# Side-chain swaps in a minibinder against a Bdelloidea tetratricopeptide repeat protein

The target is a tetratricopeptide repeat protein from Bdelloidea.

Target sequence: MEQYRHALAIELKAPYPNQQKIATRYMNMGDLLRQLGRFDEARKSVKTALKIELDILPPTHPDLAKTHGHLFDICHSMSDYPTALEHAKESFRIAQKSHAANHFRIATAHNNVAAALDKLERHKEALKEAEKAVEIGRHTYPLGHPEMRVLENSLNALRWKISQLVDNG

Starting minibinder sequence: SKSEKYKAKVKKIFDKLIEVLMNVDDEEEIAKRVKKIRKEARKVAKKDKEAKKVYKKTLKIFRKYFLKNYGLVVEDEDLN

All structures and binding effects are computational predictions, and none has been measured experimentally.

## 1. D25→W + Y65→E

In the starting binder, loop residue D25 forms a salt bridge with target R25, and Y65 in helix 3 lies against target N28 and L32. The two swaps appear to raise predicted affinity, and this variant becomes the baseline.

W25 spreads across target P17, K21, I22 and R25. E65 keeps the L32 contact and hydrogen-bonds to target Q35, but sits near the like-charged target D31. Binder Y70 gains contact with target R25, while binder N69 loses its hydrogen bond to target N28. The broad tryptophan ring may outweigh the charge repulsion, although neither swap is tested alone.

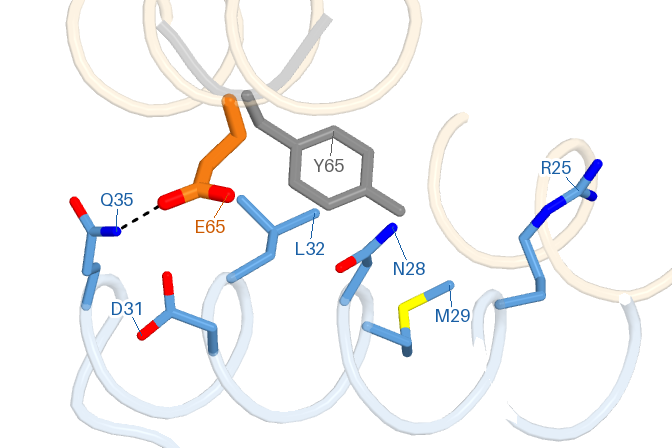
Y65→E, with the old side chain in gray, the new one in orange, and target R25, N28, M29, D31, L32 and Q35 in blue. Throughout, dashed lines are the polar contacts of just the one model drawn; some don't hold up in repeat predictions, and the text doesn't count them.

## 2. V24→D + T58→L

Binder V24, in the loop, makes a backbone hydrogen bond to target R25, while T58 in helix 3 grazes target L36. This variant is predicted to bind about as well as the baseline, which is retained.

D24 forms a salt bridge with target R25, and L58 remains peripheral. Binder W25 loses target P17 and I22, and binder L21 loses target M29, so reduced packing may cancel the electrostatic gain.

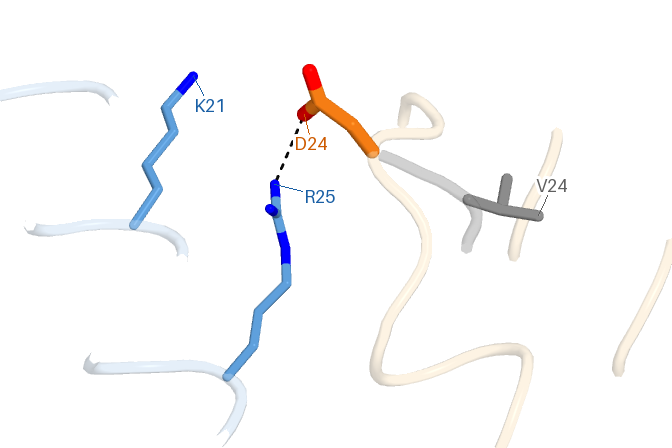
V24→D near target K21 and R25, with the old binder overlaid on the new pose.

## 3. M22→L + W25→I

Binder M22 in helix 1 only brushes target M29, whereas W25 covers target P17, K21, I22 and R25. The modelled grip loosens sharply, and the baseline stands.

L22 rests against target Y26 and M29, but I25 offers only a backbone hydrogen bond to target R25. The likely cost is the lost indole ring, whose area a small branched side chain cannot cover.

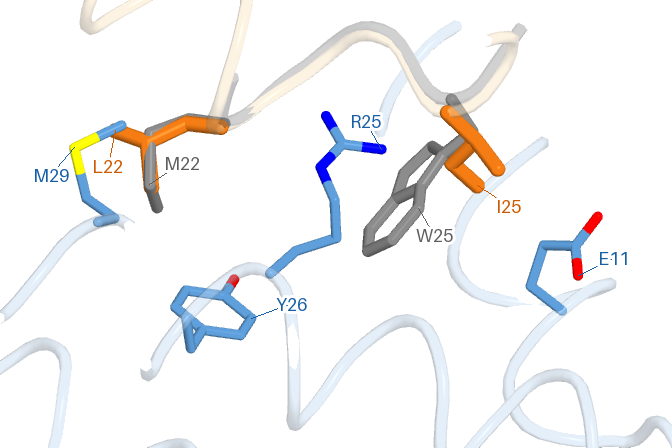
M22→L + W25→I near target E11, R25, Y26 and M29, with the old binder overlaid on the new pose.

## 4. D15→F + I18→V + L21→E

Along binder helix 1, D15 pairs with target R38, I18 and L21 contact target M29, and the L21 backbone hydrogen-bonds to target R25. Against the baseline, computed binding is far worse, and the swaps are dropped.

No reliable bound arrangement emerges, so new contacts cannot be assigned. Removing a salt bridge, shortening a hydrophobic side chain and placing a charge beside methionine could each contribute.

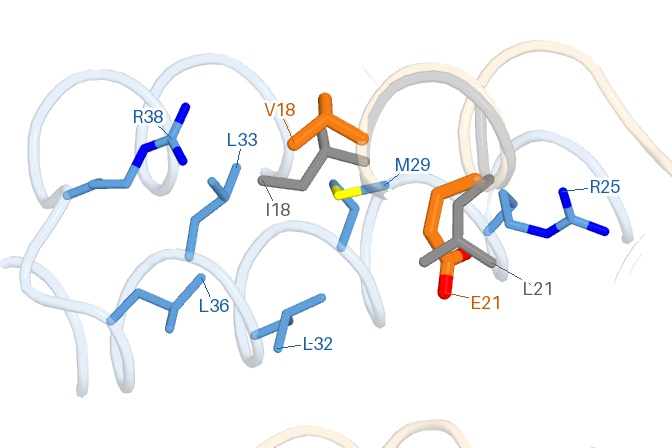
I18→V + L21→E, overlaid on the earlier design's pose, with target R25, M29, L32, L33, L36 and R38.

## 5. M22→Y

Binder M22 makes only marginal contact with target M29. Predicted affinity improves on the baseline, and the swap is carried forward.

Y22 lies against target Y26 and M29 and hydrogen-bonds to target S45. Tyrosine probably suits this site because its ring fills hydrophobic space while its hydroxyl reaches a polar partner.

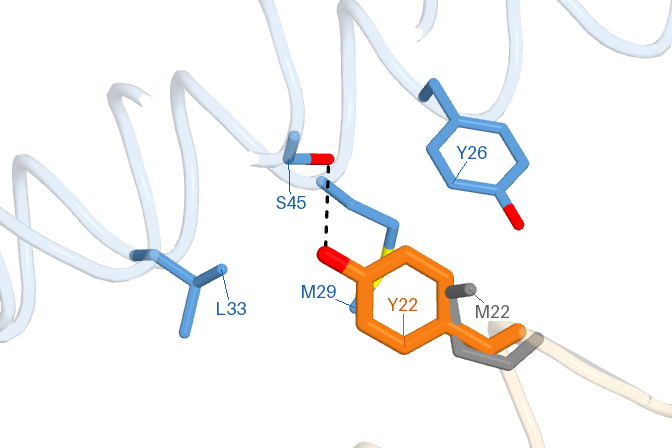
M22→Y with target Y26, M29, L33 and S45.

## 6. L21→K + E65→Y

Binder L21 contacts target M29 and, through its backbone, target R25; binder E65 touches target L32 close to D31. The pair appears to leave modelled affinity much lower and is not kept.

Y65 contacts target N28, M29 and L32, but binder K21 finds no stable partner. The pose shifts, and binder Y22 loses target Y26, M29 and S45. Since the starting design accommodates Y65, the likelier cause is a charged lysine at a hydrophobic site.

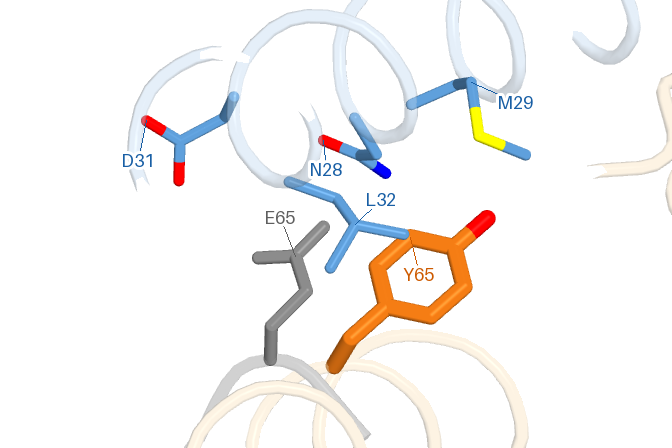
E65→Y with target N28, M29, D31 and L32.

## 7. K35→I + E65→F + Y70→F

Binder K35 in helix 2 has no persistent target contact, and E65 sits by target L32 and D31. Y70 in helix 3 leans on target R25 and hydrogen-bonds to it. This variant is predicted to bind better and becomes the baseline.

F65 meets target N28 and L32, F70 stays against target R25 without the hydrogen bond, and I35 still has no lasting partner. Replacing a repelled carboxylate with a neutral ring plausibly helps, though the three effects are not separated.

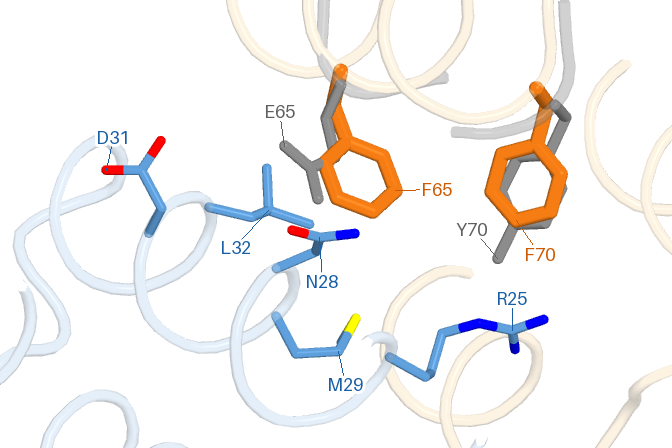
E65→F + Y70→F with target R25, N28, M29, D31 and L32.

## 8. L21→Q + I61→V + F70→I

Binder L21 engages target R25 and M29; in helix 3, I61 lies against target Q35 and L36, and F70 against target R25. The predicted hold weakens greatly, leaving the baseline in place.

The variant cannot be placed on the target with confidence. One polar replacement and two smaller side chains may remove too much hydrophobic contact at once.

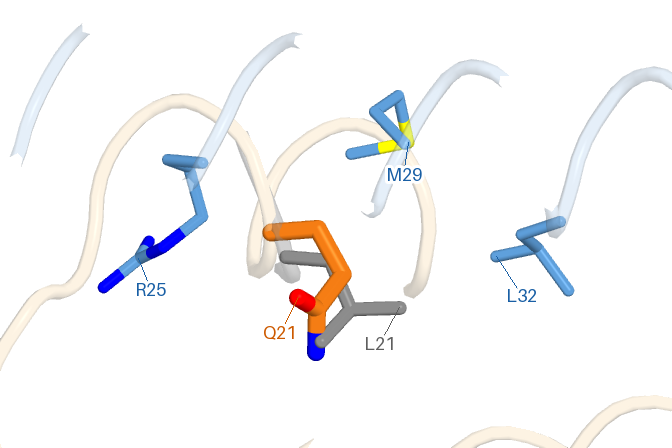
L21→Q with target R25, M29 and L32.

## 9. L21→A + V24→I + W25→R

The binder backbone at L21 and V24 hydrogen-bonds to target R25. L21 also contacts target M29, and W25 covers the patch around target I22. Compared with the baseline, predicted binding is far worse, and the variant is set aside.

A21 scarcely reaches target M29, and binder I24 and R25 make no stable contacts. Binder I18 also loses M29, although F65 gains it. Lost packing is a likely cause, perhaps compounded by placing arginine near the positive target K21 and R25.

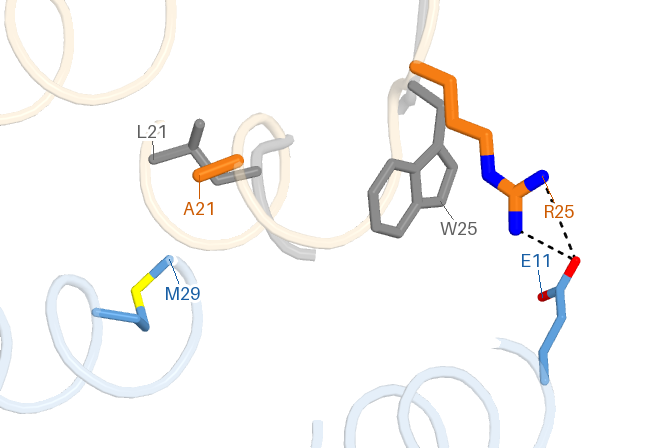
L21→A + W25→R near target E11 and M29, with the old binder overlaid on the new pose.

## 10. Y22→N

Binder Y22 contacts target Y26 and M29 and hydrogen-bonds to target S45. Computed affinity declines from the baseline, so tyrosine stays.

N22 only skims Y26 and M29, and the S45 bond disappears. Binder I18 loses target M29 as F65 gains it, and W25 loses target K21. Asparagine can form hydrogen bonds but is probably too short to do either of tyrosine's jobs here.

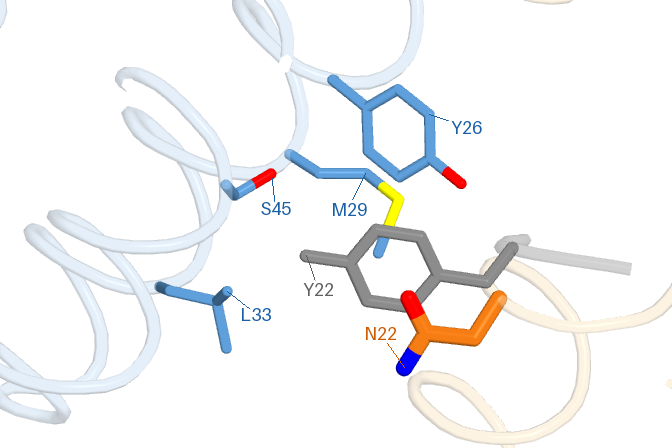
Y22→N with target Y26, M29, L33 and S45.

## 11. L21→Q + N23→E

Binder L21 engages target R25 and M29, while N23 in the same helix lightly touches target R5. These swaps appear to lower predicted affinity substantially and are discarded.

Q21 preserves both of leucine's contacts, E23 brushes target R5 and A9, and binder W25 loses target K21. These small changes do not explain so large a drop, although burying a polar amide against M29 may be costly.

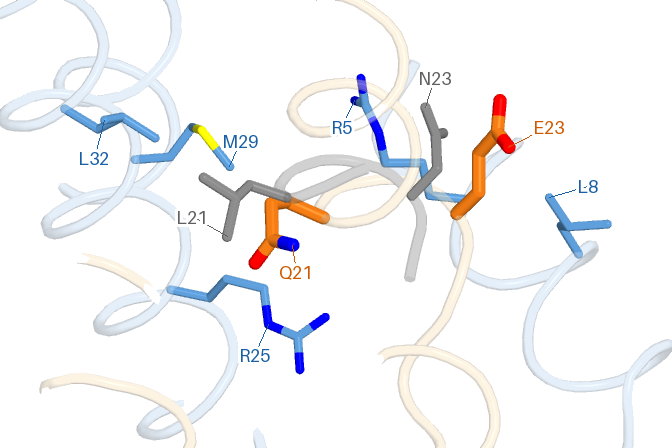
L21→Q + N23→E with target R5, L8, R25, M29 and L32.

## 12. I18→R

Binder I18 nestles among target M29, L32 and L33. The variant is expected to bind far worse, and the baseline is unchanged.

R18 keeps only M29 of these three and forms a salt bridge with target E41, but also approaches the positive target R38. The new ion pair apparently cannot repay the repulsion and the lost leucine contacts.

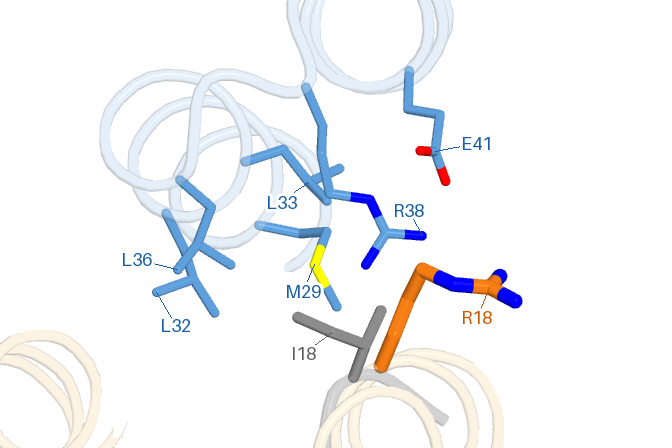
I18→R with target M29, L32, L33, L36, R38 and E41.

## 13. F70→L

Binder F70 rests on target R25. The modelled grip neither tightens nor loosens appreciably, and F70 is retained.

L70 makes only slight contact with R25, while binder F65 gains target M29. Either the ring at position 70 contributes little, or the new contact compensates.

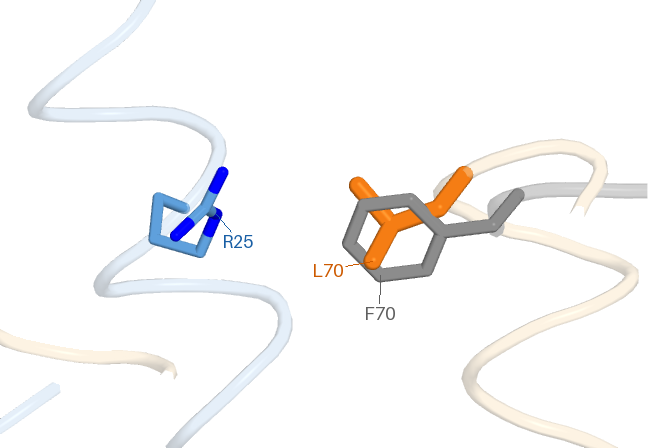
F70→L with target R25.

## 14. W25→Y + I61→R + F62→S

Binder W25 covers the patch around target I22, I61 meets target Q35 and L36, and F62 meets target L32 and L36. Judged against the baseline, computed binding is far worse, and no swap is adopted.

The binder moves to a different site. Y25 contacts target R149, V150 and N153; R61 contacts target W160, S163, Q164 and D167; and S62 touches target W160. The move suggests that the original site is no longer favored once this much hydrophobic surface is removed.

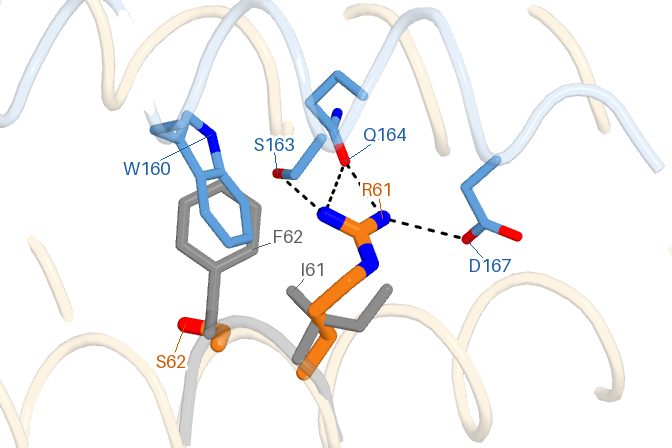
I61→R + F62→S near target W160, S163, Q164 and D167, with the old binder overlaid on the new pose.

## 15. D15→Y + Y22→M + F65→S

Binder D15 pairs with target R38, Y22 engages target Y26, M29 and S45, and F65 covers target N28 and L32. Predicted affinity falls steeply from the baseline, which is kept.

Y15 lies against target L36 and R38 without the salt bridge, M22 retains only M29, and S65 only L32. Variant 5 suggests that losing Y22 accounts for part of the decline; the other contributions are unresolved.

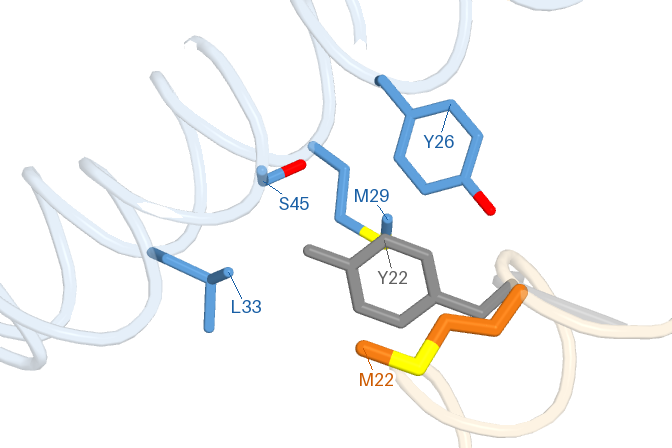
Y22→M with target Y26, M29, L33 and S45.

## Final design and target preferences

The best design is variant 7, which differs from the start by M22→Y + D25→W + K35→I + Y65→F + Y70→F. It is predicted to bind far better than the starting design, with a confidently modelled interface.

Final sequence: SKSEKYKAKVKKIFDKLIEVLYNVWDEEEIAKRVIKIRKEARKVAKKDKEAKKVYKKTLKIFRKFFLKNFGLVVEDEDLN

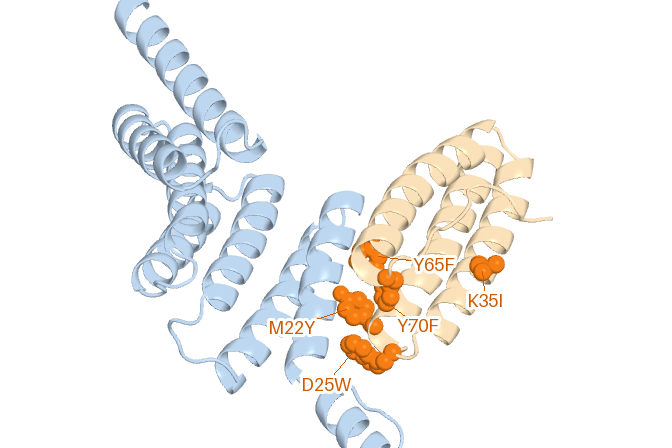
The final complex, with the target in pale blue, the binder in pale orange, and side chains that differ from the start as orange spheres.

The predictions favor a hydrophobic binder face over target M29, L32, L33 and L36, supplied by I18 and L21 in helix 1 and I61, F62 and F65 in helix 3. Tyrosine is preferred to methionine or asparagine at binder position 22, where it reaches target Y26 and S45. Tryptophan at loop position 25 appears to suit target P17, K21, I22 and R25, though it is never tested alone. Polar contacts complete the interface: binder D15 pairs with target R38, binder N69 bonds to target N28, and the binder backbone at 21 and 24 bonds to target R25. Binder position 70 accepts phenylalanine or leucine.

The predictions disfavor arginine at binder position 18, even with a new salt bridge. Every variant with a charged, polar or very small residue at 21, or a replacement for W25, also fares far worse, always alongside other swaps. Overall, they favor keeping broad nonpolar contact and adding polar bonds only where that packing is preserved.